# A nanobody against an ArsR-type helix-turn-helix protein

The starting design was a nanobody (VHH) that rested mainly by its CDR2 against an HTH arsR-type domain-containing protein from Hyphomicrobiales. All structures and binding effects described here were computed rather than measured.

Target sequence: MKQLFHPEIEDVLPADVFAALGDPIRLGILVSLADCDEVDKARCGAFTELASPSLLSYHFAKLREAGITRSRAEGTVRFLSIRRDEFERRFPGLLDSVIETARRDPSVPRIKIDV

Starting nanobody: EVQLVESGGGLVQPGGSLTLSCAASGFTFSDYSMAWYRQAPGKKRELVAGIYTGGYTIYMDSVKGRFTISRDNAKNSVYLQMNSLRAEDTAVYYCARLKGGSGFNLDNVDSWGQGTLVTVSS

The two are predicted to dock like this:
Amino acid sequence: MKQLFHPEIEDVLPADVFAALGDPIRLGILVSLADCDEVDKARCGAFTELASPSLLSYHFAKLREAGITRSRAEGTVRFLSIRRDEFERRFPGLLDSVIETARRDPSVPRIKIDV
Amino acid sequence: EVQLVESGGGLVQPGGSLTLSCAASGFTFSDYSMAWYRQAPGKKRELVAGIYTGGYTIYMDSVKGRFTISRDNAKNSVYLQMNSLRAEDTAVYYCARLKGGSGFNLDNVDSWGQGTLVTVSS
């Protein structure tokens, strides 16, 4: 599998972050990753209930390009994780506030990720 | 031409049940998230339940546990099973198709059905 582009966290603009988070599917991916007990073990396939593979790839890319998530390939499997420490350094407190808000919204999907 | 045709509305007593159906045509049904919205007299149209293309369902708190949304991609149909109906559920119910890549905000609806009336009264 190819390596994907990940921006340097210092290059991420707040407006790009807010645009990436302005979608319930992407908020749901974020919350689901935050609730996952095993860091770096969430497979992209865990989200197939939300959208087709091509639409999921679009949403994964939006989160990745905004510096929120990291995609890692191992063999034929792609894993997602939150760039938590880097993102917290760049935007202190923002990620936790977004996650807490999204958890309370019934329109935001919550996928239980089995690792 | 996109068409969404609701059916199954009617008069029902409190505590009763109804199943709403929405027959879709004119588009690749499996590519779209679908939802039910409702509008009571004098109120804004509000989301009731939504179903993503992959089958994940969401419900507003007022209907969670009582209503079930489902879809059948082979029949190009979306359903709303409504149980334990209350007077507050009285409204015109609308089937809706959502824009691709978007959530269930009203601004993201790109096609509406004509609606089916549900009246819950004793």

Numbering is sequential along each chain and follows no antibody scheme. Residues belong to the nanobody unless identified as the target's.

G54, G55 and Y56 formed backbone-to-backbone hydrogen bonds with target E49. Two aromatic rings flanked this turn: Y52 lay against target I25, L50 and P109, while Y56 covered target E49, L50, P109, R110 and I111 and hydrogen-bonded to the R110 backbone. Farther along, I58 met target S107, and the framework residue M60 touched target P106 and S107. Each mutant was made from, and compared with, the best design so far, called the baseline.

## The CDR2 turn and its flanking rings

Y56E was predicted to weaken binding. The tyrosine had spanned a target helix and loop, whereas the mutant could not be placed with confidence. Glutamate offers little nonpolar surface to target L50, P109 and I111, and may also have been repelled by target E49.

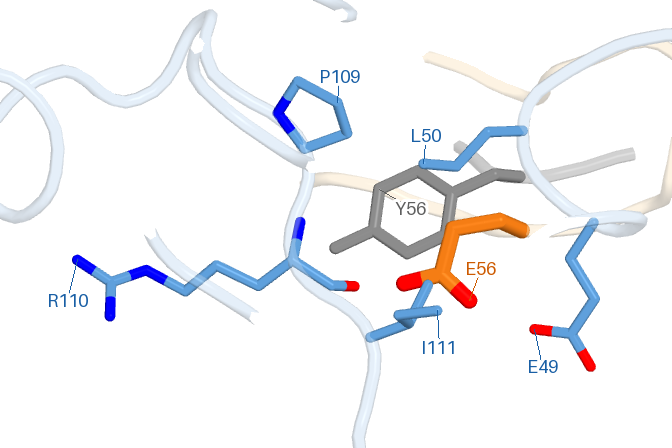
Y56E beside target E49, L50, P109, R110 and I111, with the old side chain gray, the new one orange and target residues blue. Dashes in these pictures mark polar contacts in a single prediction; a bond that most other predictions lack is treated as absent in the text.

For G54Y, the predicted effect was negative. The glycine had paired its backbone with target E49, and no reliable pose emerged without it. Glycine permits close approach and unusual backbone angles, either of which a tyrosine might have prevented.

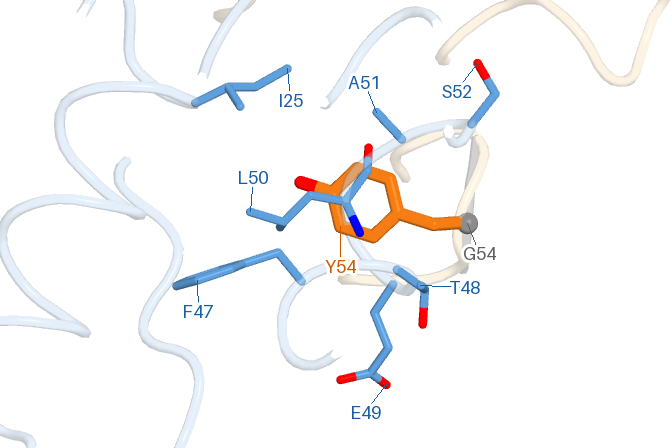
G54Y, laid onto the baseline pose, with target I25 and F47 through S52.

The triple mutant Y52R/G54T/D107E was predicted to bind more weakly. Its binding mode was uncertain. D107, in CDR3, had made no steady contact, so suspicion fell on the charge replacing the Y52 ring and the branched residue in the turn, although the three effects could not be separated.

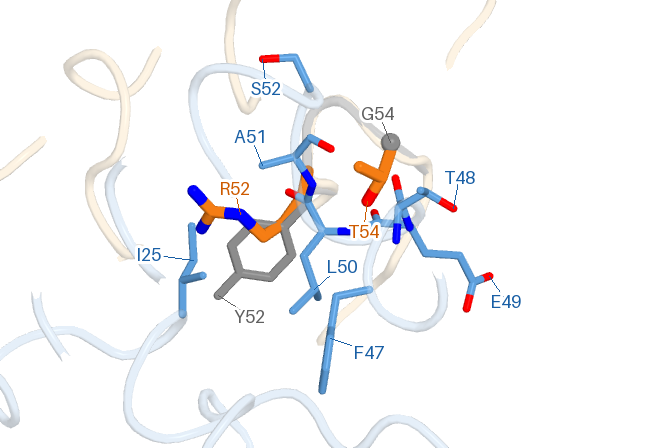
Y52R and G54T, superimposed on the baseline pose, with target I25 and F47 through S52.

Computed binding went down with Y56R. No well-defined complex replaced the one in which tyrosine had bridged target L50 and P109. Arginine could in principle pair with target E49, but the loss with either charge suggested that this site chiefly needed nonpolar packing.

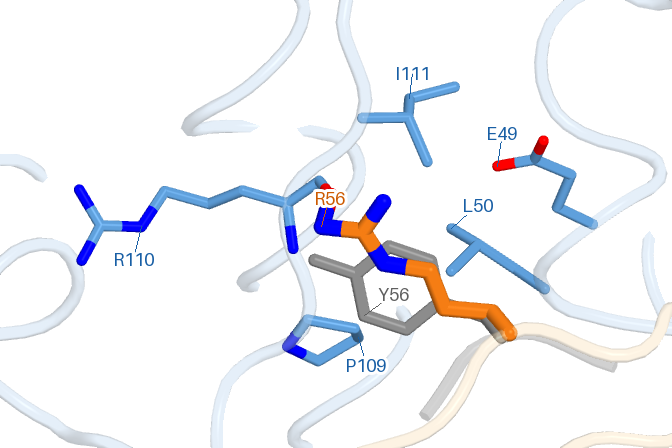
Y56R with target E49, L50, P109, R110 and I111.

## The rim and center of the CDR2 contact

Y59H was predicted to be neutral and was not kept. Histidine, like tyrosine, only grazed target P106. Nearby, D61 gained contact with target P106 while M60 lost contact with target S107, changes that may have offset each other.

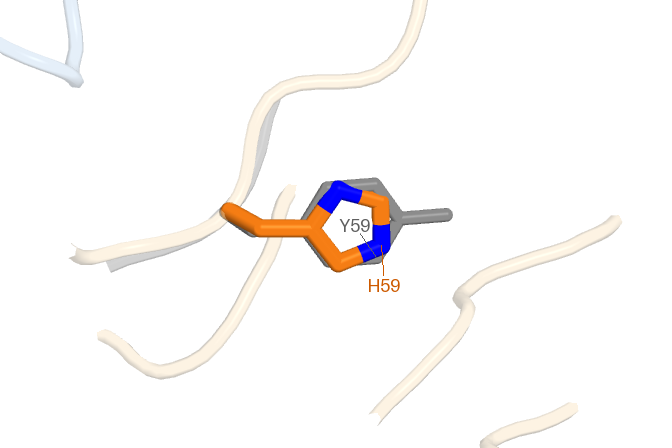
Y59H, with no target residue near enough to be drawn.

Y52I was predicted to be deleterious. The ring had fitted against target I25, L50 and P109, and the mutant lacked a convincing pose. Hydrophobicity alone was apparently insufficient, perhaps because a short, branched side chain could not reach all three partners.

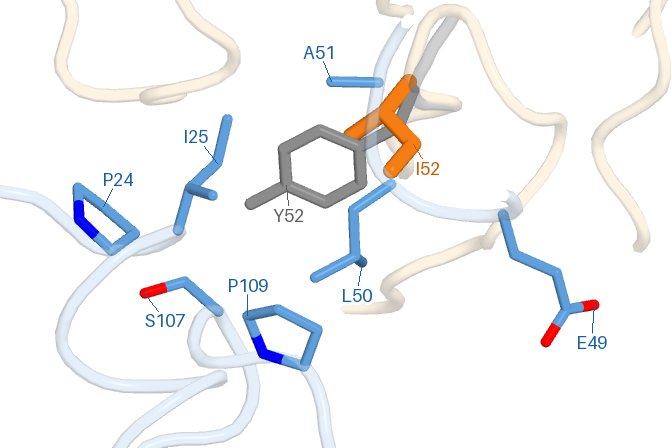
Y52I, laid onto the baseline pose, amid target residues including I25, L50 and P109.

The Y56V mutant was predicted to bind more weakly. Its position on the target was unresolved. Valine introduced no charge, but was probably too small to cover the surface between target L50 and I111 as the ring had done.

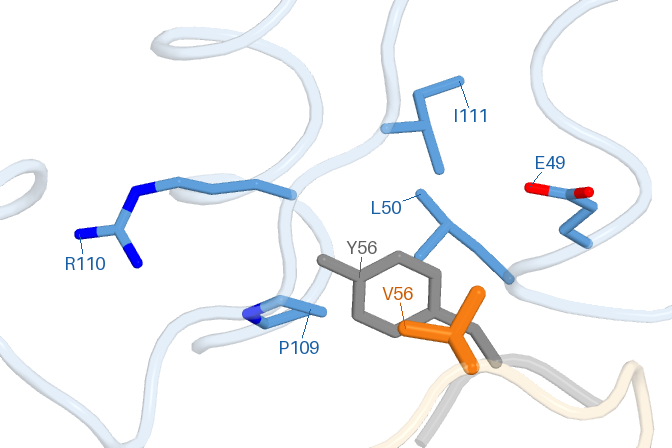
Y56V with target E49, L50, P109, R110 and I111.

Y59L left computed binding about the same, so the starting design remained the baseline. Position 59 still made only glancing contact with target P106. D61 came to rest on that proline, while G54 lost its backbone hydrogen bond to target E49.

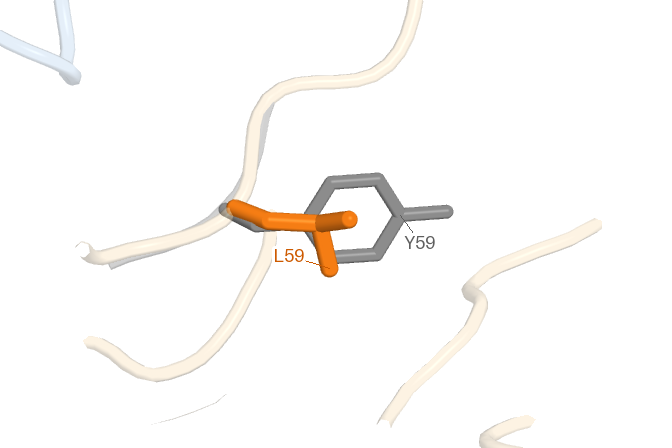
Y59L, with no target residue close enough to appear.

T53I was predicted to strengthen binding and entered the baseline. Threonine had brushed target L50, A51 and S52; isoleucine lightly touched target L50, A51 and L55, and D61 gained packing against target P106. A nonpolar side chain plausibly suited these leucine and alanine neighbors better than a hydroxyl did. The D61 contact was a less persuasive explanation, having also appeared in two mutants predicted to be neutral.

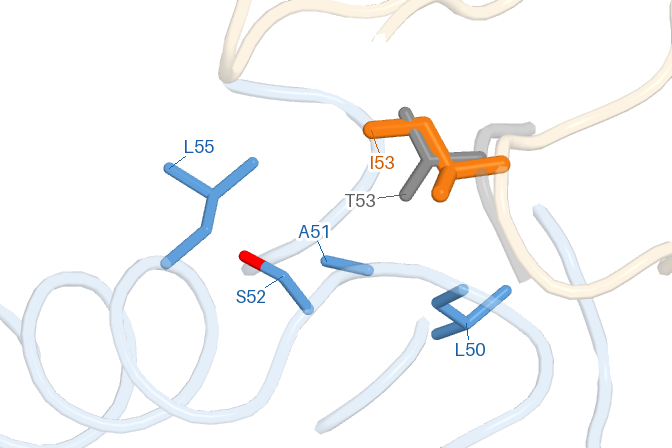
T53I with target L50, A51, S52 and L55.

On this background, Y59I was predicted to be beneficial and was carried forward. Isoleucine scarcely reached target P106, just as tyrosine had, but N105 in CDR3 now packed against target P24. The local contacts did not explain why this edit differed from histidine or leucine. Its effect may have been indirect, or dependent on I53.

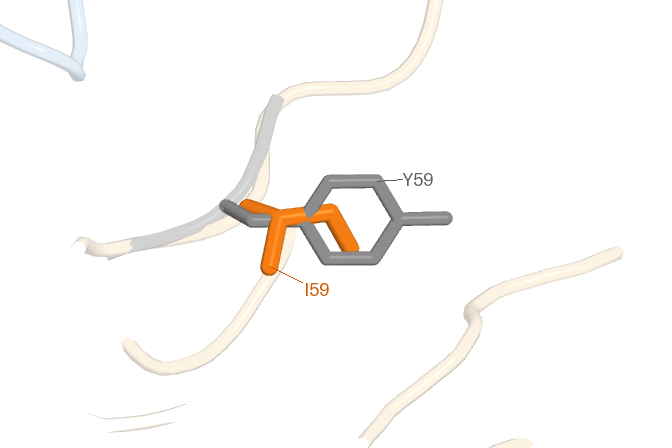
Y59I, with no target residue within drawing distance.

## The target's C-terminal loop and the CDR3 contact

With I58Y, computed binding fell sharply. In the baseline, I58 lay against target S107 and P109, but the mutant had no dependable pose. The long, hydroxyl-tipped side chain may have been hard to accommodate against this loop.

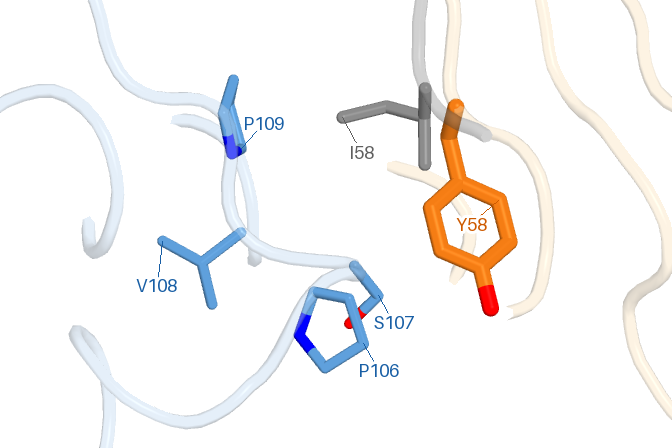
I58Y with target P106, S107, V108 and P109.

G54S/I58H/G101M was predicted to be strongly deleterious. Before the change, G54 had bonded to the backbone of target E49, I58 had met target S107 and P109, and the backbone of G101 in CDR3 had hydrogen-bonded to target H59. Afterward, the nanobody could not be positioned reliably. The loss of either glycine, or the polar ring at 58, could have been responsible.

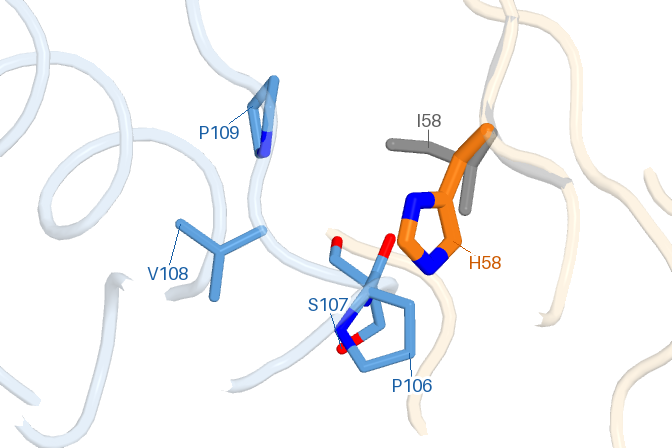
I58H from the triple mutant, laid onto the baseline pose, with target P106 through P109.

I53L/Y56F/F104I was predicted to bind much more tightly and became the baseline. L53 packed against target A51, which I53 had only skimmed. F56 kept the backbone hydrogen bond to target E49 and all of tyrosine's packing partners, but gave up the hydrogen bond to target R110, which was evidently dispensable in this combination. I104, like F104, hardly touched target P24.

Elsewhere in CDR3, N108 and the backbone of G103 gained hydrogen bonds to target D23. Closer packing at 53, a less polar ring at 56 and a resettled CDR3 could each have contributed, and no single edit could be given the credit.

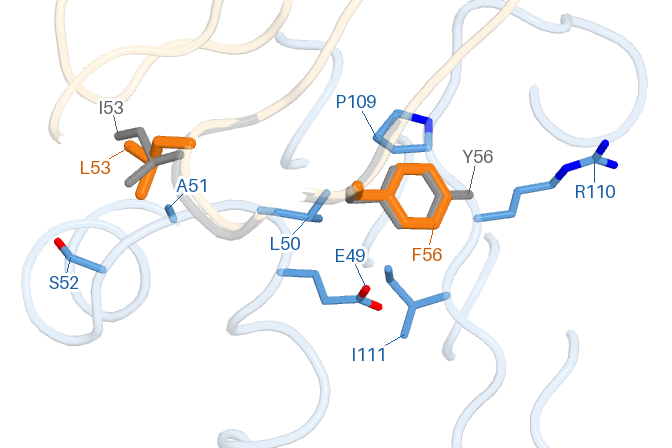
Y56F and I53L with target E49 through S52 and P109 through I111.

## The combined CDR2 and CDR3 surface

Y52K was predicted to weaken binding greatly. With the ring removed from target I25, L50 and P109, no credible pose remained. Lysine is flexible and charged, and its result, together with that of isoleucine, suggested that this hydrophobic patch preferred a broad, flat side chain.

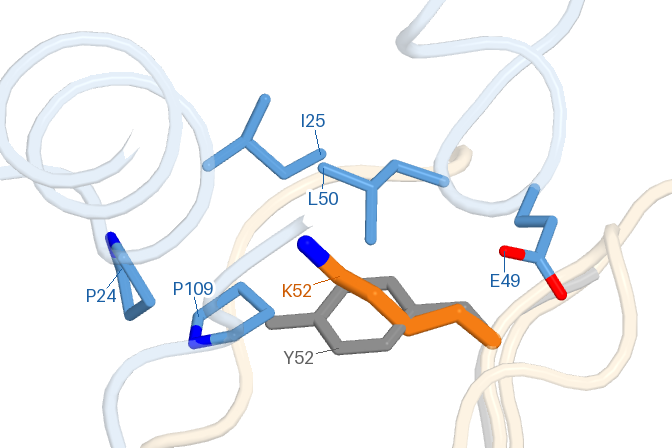
Y52K, superimposed on the baseline pose, with target P24, I25, E49, L50 and P109.

The predicted effect of I58F was neutral, and isoleucine was retained. Phenylalanine kept the contact with target S107 but not the one with target P109. A ring could therefore fit here, which hinted that the difficulty with tyrosine had been its hydroxyl, although the two edits were made on different baselines.

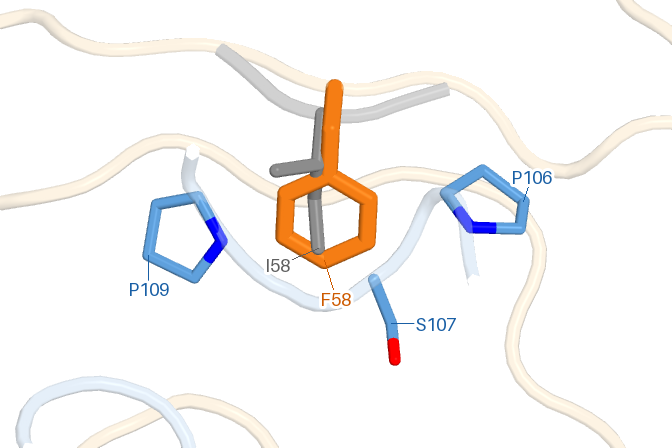
I58F with target P106, S107 and P109.

Computed binding dropped steeply for G54R/G101K/N105Y. The two glycines had made backbone hydrogen bonds to target E49 and H59, respectively, and N105 had rested on target P24. The mutant's placement was uncertain. Long, charged residues at both glycines may have distorted the loops, and tyrosine may have crowded the target proline, but the causes could not be distinguished.

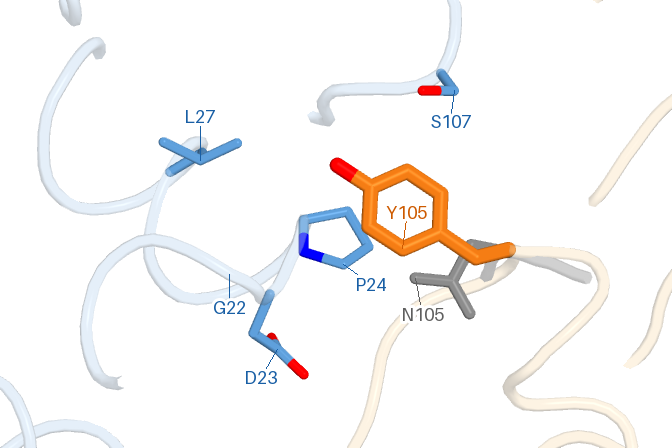
N105Y with target G22, D23, P24, L27 and S107.

Y52R/L53T/G103S had a strongly negative predicted effect. It replaced the ring lying on target I25, L50 and P109, the leucine against target A51, and the glycine bonded to target D23, and it yielded no trustworthy pose. The result agreed with the single edits at 52 and 53, so it said little about serine at 103.

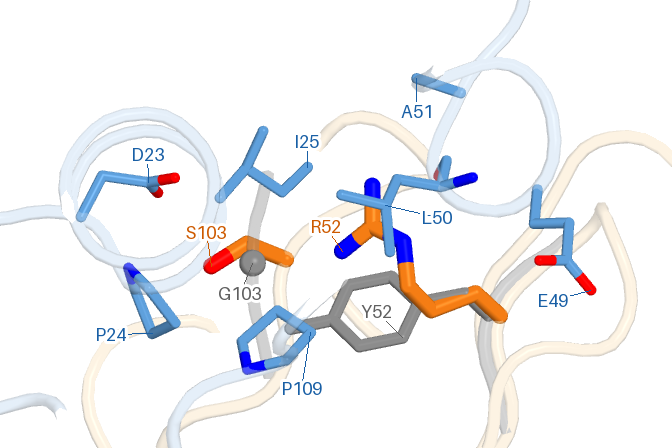
Y52R and G103S, laid onto the baseline pose, near target residues including D23, I25, L50 and P109.

## The whole interface

The best design was the I53L/Y56F/F104I mutant, which differed from the start by T53L/Y56F/Y59I/F104I. It was predicted to bind far more tightly than the starting nanobody, and its interface was modelled with confidence.

Final nanobody: EVQLVESGGGLVQPGGSLTLSCAASGFTFSDYSMAWYRQAPGKKRELVAGIYLGGFTIIMDSVKGRFTISRDNAKNSVYLQMNSLRAEDTAVYYCARLKGGSGINLDNVDSWGQGTLVTVSS

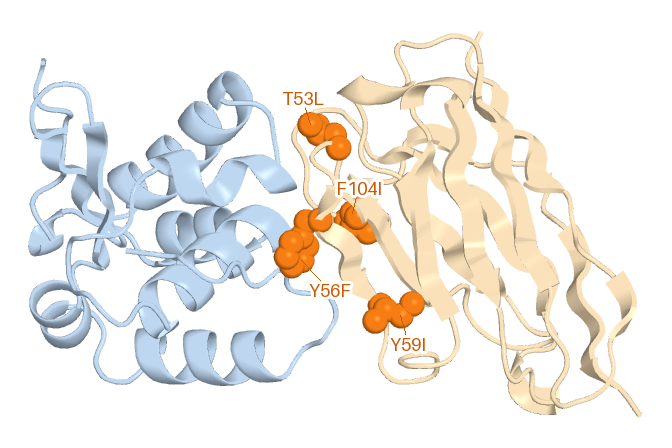
The final complex, with the target pale blue, the nanobody pale orange and the side chains that differ from the start as orange spheres.

The predictions favored an interface carried by CDR2, with aromatic rings on either side of a G54–G55 turn whose backbone bonded to target E49. Tyrosine at 52 suited target I25, L50 and P109, and phenylalanine or tyrosine at 56 bridged target L50 and the P109–I111 loop. Nonpolar residues completed this face: leucine or isoleucine at 53 near target A51, and isoleucine or phenylalanine at 58 against target S107. Isoleucine was also favored at 59, despite making little direct contact.

Around that core, M60 and D61 lay against target P106, while CDR3 reached target H59 through G101, D23 through G103 and N108, and P24 through N105. The predictions argued against charged or smaller branched residues at 52 and 56, against tyrosine at 58, and against replacing G54. They also favored keeping G101, G103 and N105, though less firmly, since those residues were changed only alongside others.